# Mutating a nanobody against an HPr family phosphocarrier protein

The target is an HPr family phosphocarrier protein from Atopobiaceae.

Target sequence: MYSETVTVVNPAGLHARPAALLATKANEYGCAVRIKNVTKGGDAKDAKSMIAVMTAQVSLGNEVEVSAEGDAERRAVEALVAFIASGCGE

Starting nanobody, numbered sequentially along the chain: QVQLVESGGGLVQAGGSLRLSCAASGSISSILQIGWYRQAPGKQRELVAAILSGGILIYADSVKGRFTISRDNAKNTVYLQMNSLKPGDTAVYYCNLQALGRNGFDDYWGQGTQVTVSS

This is the structural model for those sequences.
Amino acid sequence: MYSETVTVVNPAGLHARPAALLATKANEYGCAVRIKNVTKGGDAKDAKSMIAVMTAQVSLGNEVEVSAEGDAERRAVEALVAFIASGCGE
Amino acid sequence: QVQLVESGGGLVQAGGSLRLSCAASGSISSILQIGWYRQAPGKQRELVAAILSGGILIYADSVKGRFTISRDNAKNTVYLQMNSLKPGDTAVYYCNLQALGRNGFDDYWGQGTQVTVSS
């Protein structure tokens, strides 16, 4: 398992659009990928599900932990952290 | 295009109740999220409550047990029942609708309604 944290920069947080783009990006990888709202707490959510990501209630400035387990886990985490840091394509 | 019209804001004493309404009009196809955000002076806008696709309800921790979100699909209206109001709930409350549109995602915001809770 590999994990990193990153701060969300989207003004409305990980709302529907960035959540969907993040899930699409996560689905490029075969390993399990999860996201946890470290700032608010709670369980890690399946990063490959837009709805699950939205339930993490990630707001602007929250820190999230991206974790992956399986083949290419480090590459997946590094790519998703960079994607989140850039605003999830927004 | 979708238009959102909020109503029900106002001045209320601590411990009181208000019910916000948000009427959505226009062509609304695939709703992904509908709900309420709030912004107090000098603070960032924060999620208060939302209904997600599939009927999943989410609430900010600060309002759980006091606020209830509901929806009337026939009227395209979402409600926020706010009970046991505290001065810390003072903010502009915005209705928000996020939908899957023809050319991607559509994100709609109302103009906001002021809620002021006096001690």
């Amino acid at each position: 398992m590999y994990s990193e944290t990153v701060t969300v920069v989207n003004p409305a947080g990980l709302h529907a659009r960035p959540a969907a783009l993040l899930a699409t990006k996560a689905n490029e990888y075969g390993c399990a990928v999860r996201i946890k709202n470290v700032t608010k707490g709670g369980d890690a959510k399946d990063a490959k599900s837009m709805i699950a990501v939205m339930t993490a209630q990630v707001s602007l400035g929250n820190e999230v932990e991206v974790s992956a387990e399986g083949d290419a886990e480090r590459r997946a985490v590094e790519a998703l952290v960079a994607f989140i840091a850039s605003g999830c394509g927004e | 295009q979708v238009q959102l019209v909020e109503s029900g804001g106002g001045l209320v004493q601590a411990g009181g109740s208000l019910r916000l309404s948000c009427a959505a009009s226009g062509s609304i196809s695939s709703i992904l999220q509908i709900g309420w955000y709030r912004q107090a002076p000098g603070k960032q806008r924060e999620l208060v409550a939302a209904i997600l696709s599939g009927g999943i309800l989410i609430y900010a921790d600060s309002v759980k047990g006091r606020f209830t979100i509901s929806r009337d699909n026939a009227k395209n209206t979402v409600y926020l029942q706010m009970n046991s109001l505290k001065p810390g709930d003072t903010a502009v409350y915005y209705c928000n609708l996020q939908a899957l549109g023809r050319n991607g995602f559509d994100d709609y915001w109302g103009q906001g309604t002021q809620v002021t809770v006096s001690s």

All structures and changes in binding described here come from computation, not measurement.

## Trial 1

What does L32D+I56V do to the starting design? It adds a charge in CDR1 and shortens a CDR2 side chain, neither with known contacts, since the starting nanobody cannot be reliably placed on the target.

Computed binding goes down. The variant's placement is also uncertain, so contacts offer no explanation. The starting design remains the current lead.

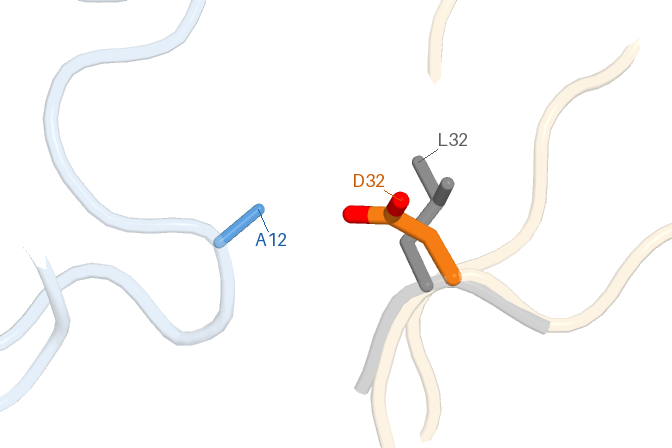
L32D near target A12, with the old binder laid onto the new pose, the old side chain gray, the new one orange and the target blue. Here and below, any dashes link polar atoms that lie close in one sampled model; the description keeps to bonds found in a majority of the models.

## Trial 2

What happens when Q98E turns a CDR3 amide, whose contacts are unknown, into a carboxylate?

Computed binding goes up, and this becomes the current lead. A defined complex emerges: E98 lies against target H15 and A16, hydrogen-bonding to H15 and to the backbone of A16 and R17. Those last two residues begin a helix, where exposed backbone NH groups probably favor a negative charge.

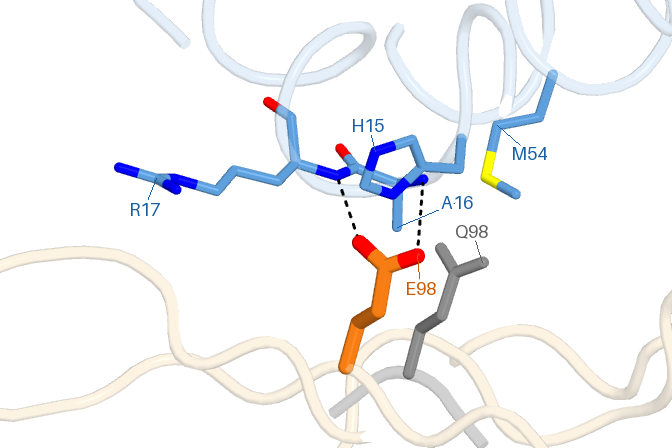
Q98E with target H15, A16, R17 and M54.

## Trial 3

In CDR2, L52 rests against target I51 and M54. How does L52P fare?

The mutation is predicted to be very damaging and is discarded. No reliable complex remains. Proline probably removes a hydrophobic contact with the target helix and may also distort the binder's backbone.

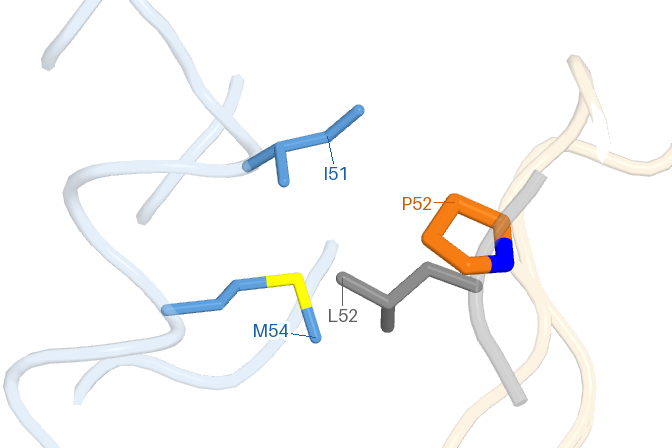
L52P with target I51 and M54.

## Trial 4

What follows from I58V+E98R? In CDR2, I58 touches target M54, T55 and Q57, while E98 hydrogen-bonds to target H15, A16 and R17.

Computed binding falls sharply, so the current lead stays. The binder's placement becomes uncertain. A positive arginine seems ill suited to the start of a helix beside target R17, but this trial cannot separate the two mutations.

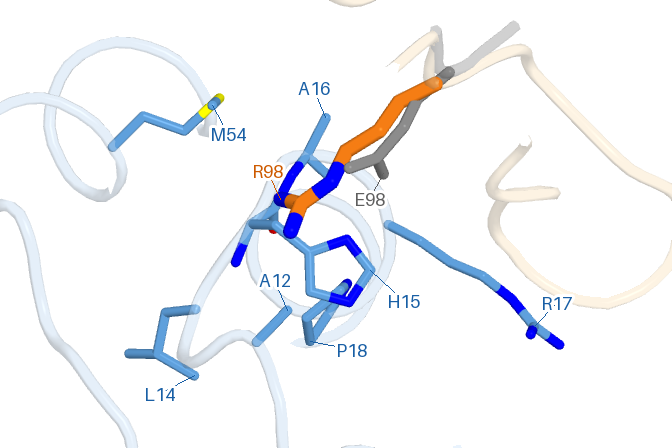
E98R, laid onto the earlier design's pose, with target residues including H15, A16 and R17.

## Trial 5

Binder L32 only grazes target A16, and S53 only grazes target I51. What is the effect of L32E+S53G?

The pair is predicted to be harmful and is dropped. Its contacts cannot be trusted. A charge near a nonpolar surface or a more flexible CDR2 could each be responsible.

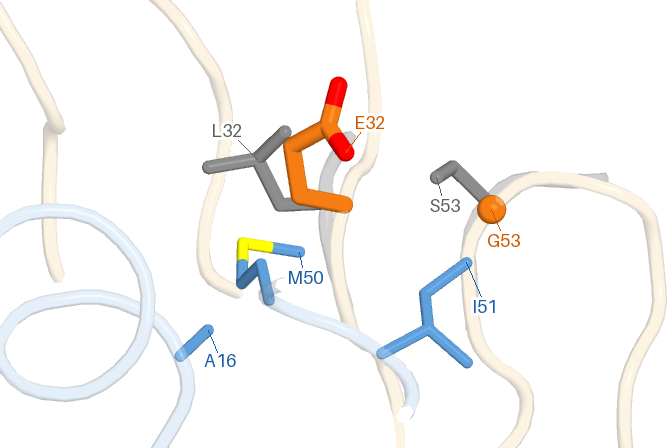
L32E+S53G with target A16, M50 and I51.

## Trial 6

What if S53I puts a larger, hydrophobic side chain where serine just reaches target I51?

It is predicted to be tolerated, with about the same computed binding, and the current lead is unchanged. I53 settles against target I51, but binder I56 loses that contact and I58 loses target M54. Binder D107 also no longer sits near the like-charged target E90. The gains and losses may cancel.

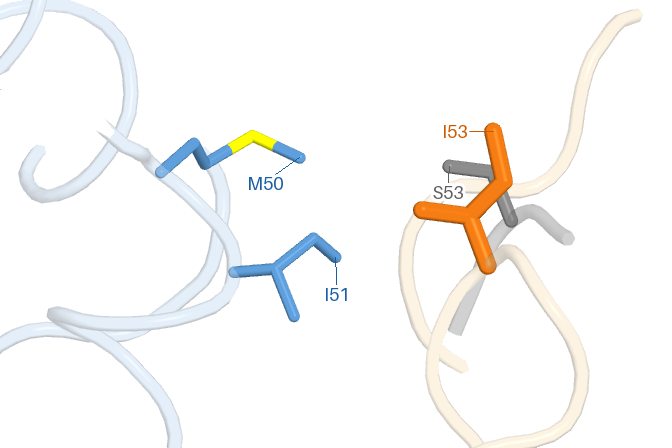
S53I with target M50 and I51.

## Trial 7

How does the design respond to I58Y, which places an aromatic ring where isoleucine meets target M54, T55 and Q57?

Computed binding goes down steeply, and I58 stays. The complex is no longer well defined, possibly because the ring is too bulky for this spot.

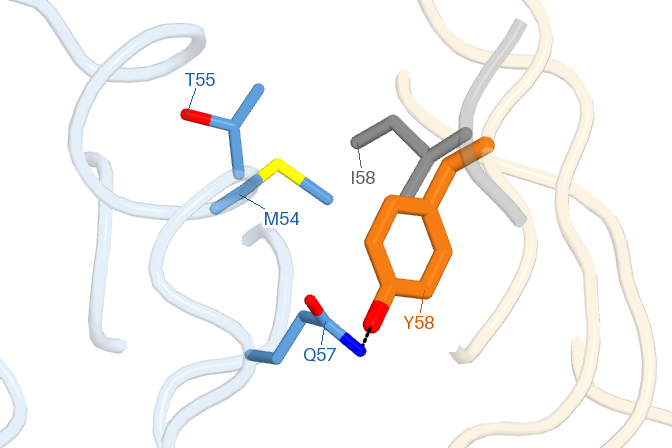
I58Y with target M54, T55 and Q57.

## Trial 8

What does I58V do alone, trimming one carbon from the side chain facing target M54, T55 and Q57?

It is predicted to be damaging and is not kept. The binder again lacks a dependable placement. With both smaller and larger residues disfavored, isoleucine's shape seems to matter. The loss is milder than with I58V+E98R, suggesting that E98R does harm of its own.

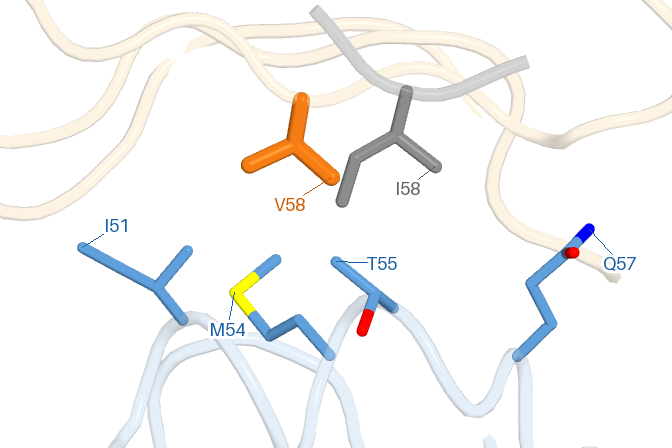
I58V with target I51, M54, T55 and Q57.

## Trial 9

Binder S53 makes only a glancing contact with target I51. What comes of S53D?

Computed binding drops, and the mutation is set aside. No trustworthy contacts emerge. Since serine and isoleucine are both accepted here, the likely problem is a charge beside a hydrophobic target residue.

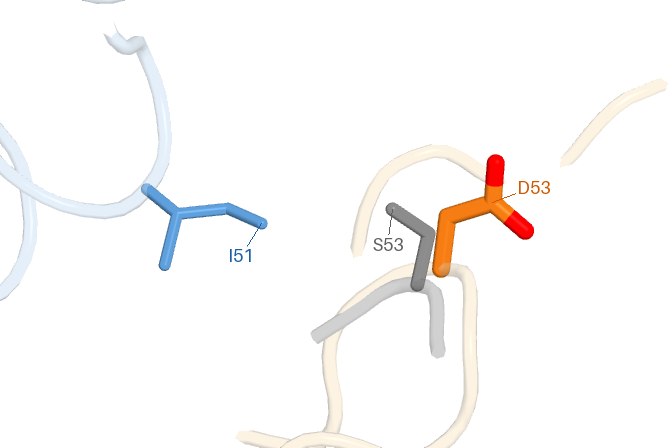
S53D with target I51.

## Trial 10

What happens when E98I swaps the hydrogen-bonding partner of target H15, A16 and R17 for a hydrocarbon?

The swap is predicted to be harmful, so E98 remains. The complex loses its definition, probably because isoleucine's side chain cannot accept those hydrogen bonds.

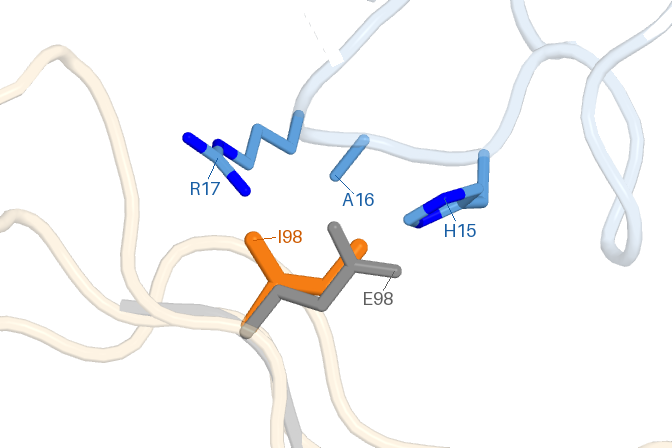
E98I, laid onto the earlier design's pose, with target H15, A16 and R17.

## Trial 11

E98Y offers target H15, A16 and R17 a ring and a hydroxyl in place of the carboxylate. How does it compare?

Computed binding goes down, and the current lead stands. This variant cannot be placed reliably. Glutamine and tyrosine can both hydrogen-bond, so glutamate's advantage likely lies in its charge and geometry.

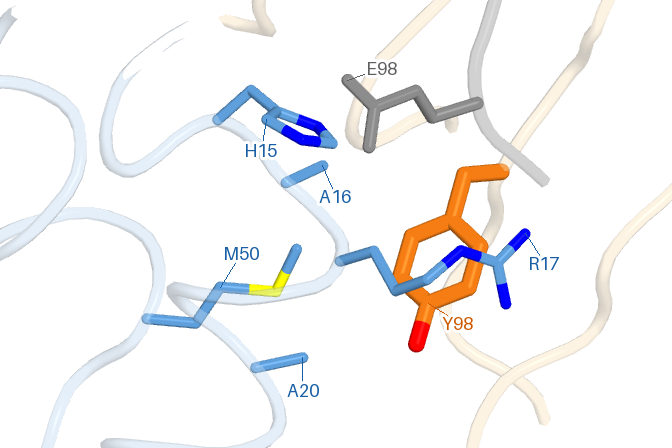
E98Y with target H15, A16, R17, A20 and M50.

## Trial 12

What does I58W+F105R do? I58 meets target M54, T55 and Q57, and F105 in CDR3 lies across target R17, A20 and L21.

The pair is predicted to be severely damaging and is rejected. No clear binding arrangement survives. Tryptophan may crowd its site, and arginine may be repelled by target R17, but neither effect is isolated.

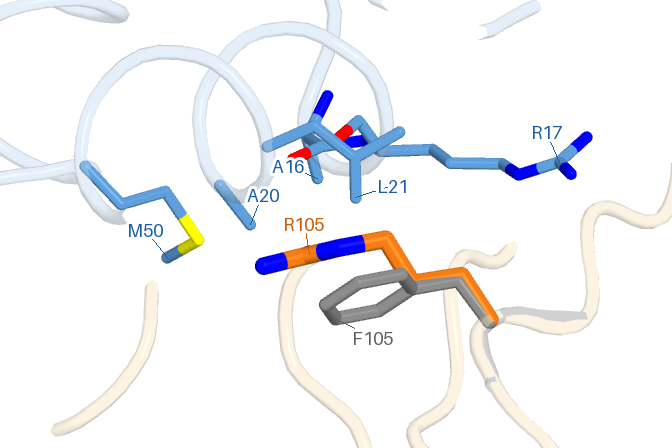
F105R, laid onto the earlier design's pose, with target residues including R17, A20 and L21.

## Trial 13

In CDR3, A99 has no consistent contact with the target. What results from A99G?

The mutation is predicted to be helpful and joins Q98E in the current lead. G99 makes no consistent contact either, so contacts do not explain the gain. Glycine's backbone freedom might let the loop settle better around E98.

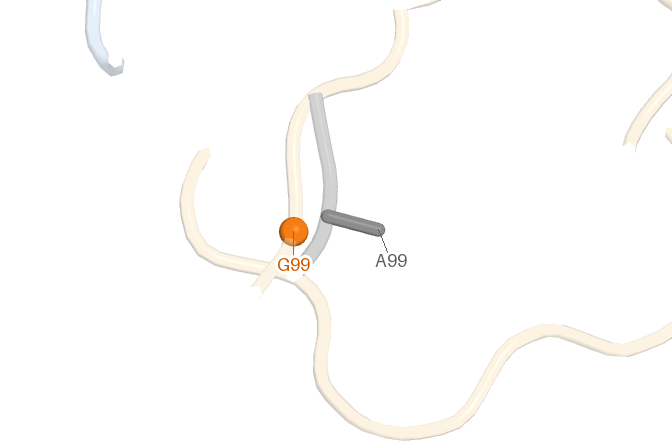
A99G, with no target residue close enough to draw.

## Trial 14

In the current lead, CDR1 residue Q33 leans on target A16 and M54, while S53 brushes target M50 and I51. How does Q33S+S53I fare?

Computed binding rises sharply, and both mutations are carried forward. S33 only skims target A16 and M54, and I53 only skims M50 and I51. Elsewhere, binder D107 gains contact with target R17, and framework W109 with target H15.

A smaller residue at 33 may let the binder seat more closely. S53I alone makes little difference in trial 6, but that design lacks A99G, so the gain belongs to the pair.

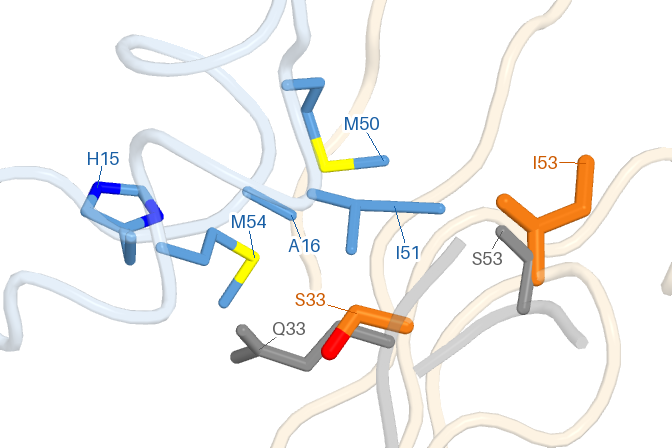
Q33S+S53I with target H15, A16, M50, I51 and M54.

## Trial 15

What happens when S33A removes the hydroxyl from a residue in light contact with target A16 and M54?

The change is predicted to be very harmful, and S33 stays. A33 keeps only a faint contact with target A16, and the contacts of binder D107 with target R17 and binder W109 with target H15 disappear. Small size alone seems insufficient, and the hydroxyl may help hold the binder's local shape.

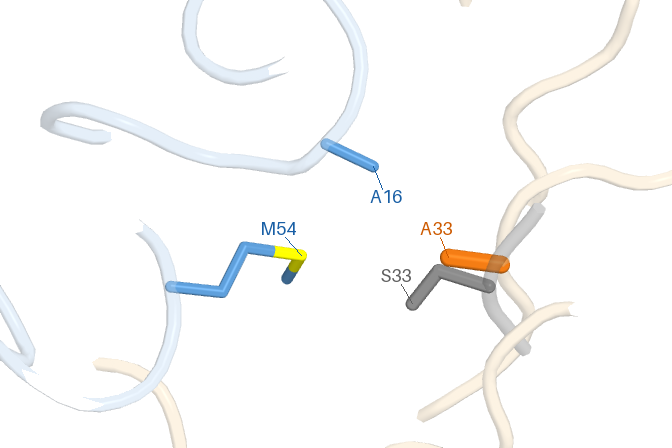
S33A with target A16 and M54.

## Trial 16

What is the effect of Y59I+F105L? The backbone of Y59 in CDR2 hydrogen-bonds to target Q57. F105 has a backbone hydrogen bond to target R17 and covers R17, A20 and L21.

Together the mutations are predicted to be harmless but bring no gain, so they are not adopted. I59 has only a marginal contact with target Q57. L105 loses target A20 but keeps the hydrogen bond and the contacts with R17 and L21, which may be enough.

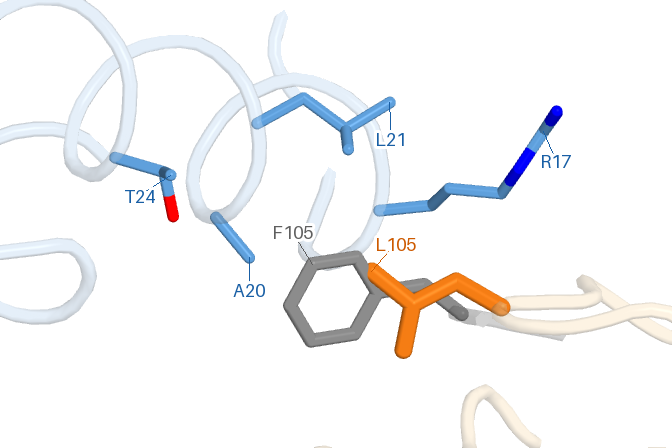
F105L with target R17, A20, L21 and T24.

## Trial 17

In CDR1, I34 makes no lasting contact with the target. What does I34V do?

It is predicted to be advantageous and enters the current lead. V34 also lacks a lasting contact, leaving the gain unexplained at the interface. Altered packing within the nanobody is one possibility.

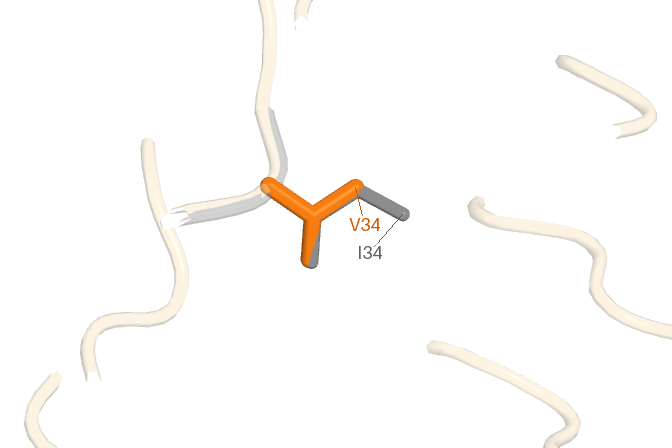
I34V, with no target residue near enough to show.

## The final design and what the target favors

The best design overall carries Q33S+I34V+S53I+Q98E+A99G. Its computed binding is far above that of the starting design, and its interface is confidently predicted.

Final sequence: QVQLVESGGGLVQAGGSLRLSCAASGSISSILSVGWYRQAPGKQRELVAAILIGGILIYADSVKGRFTISRDNAKNTVYLQMNSLKPGDTAVYYCNLEGLGRNGFDDYWGQGTQVTVSS

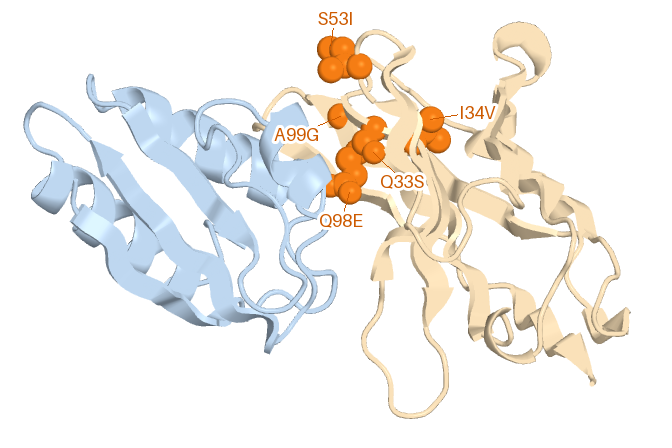
The whole final complex, with the target pale blue, the binder pale orange and side chains that differ from the start as orange spheres.

The predictions favor glutamate at binder position 98, hydrogen-bonding to target H15 and the helix start at A16 and R17. Beside it, they favor a hydrophobic residue at 105 against target R17 and L21, either phenylalanine or, in the one pair tested, leucine.

The target's helical patch of M50, I51, M54 and T55 is met by aliphatic binder residues L32, L52, I56 and I58, with isoleucine preferred at 58. Around these, binder Y37, D107 and W109 contact target H15, binder L47 and the Y59 backbone meet target Q57, and binder Q44 reaches target L60. Serine at 33, valine at 34 and glycine at 99 are favored despite little or no direct contact, perhaps because they shape the binding surface.

The predictions argue against replacing binder E98, and against proline at 52, aspartate at 53, alanine at 33, and valine or tyrosine at 58. Acidic residues at 32, tryptophan at 58 and arginine at 105 also merit caution, although each is tested only alongside another mutation.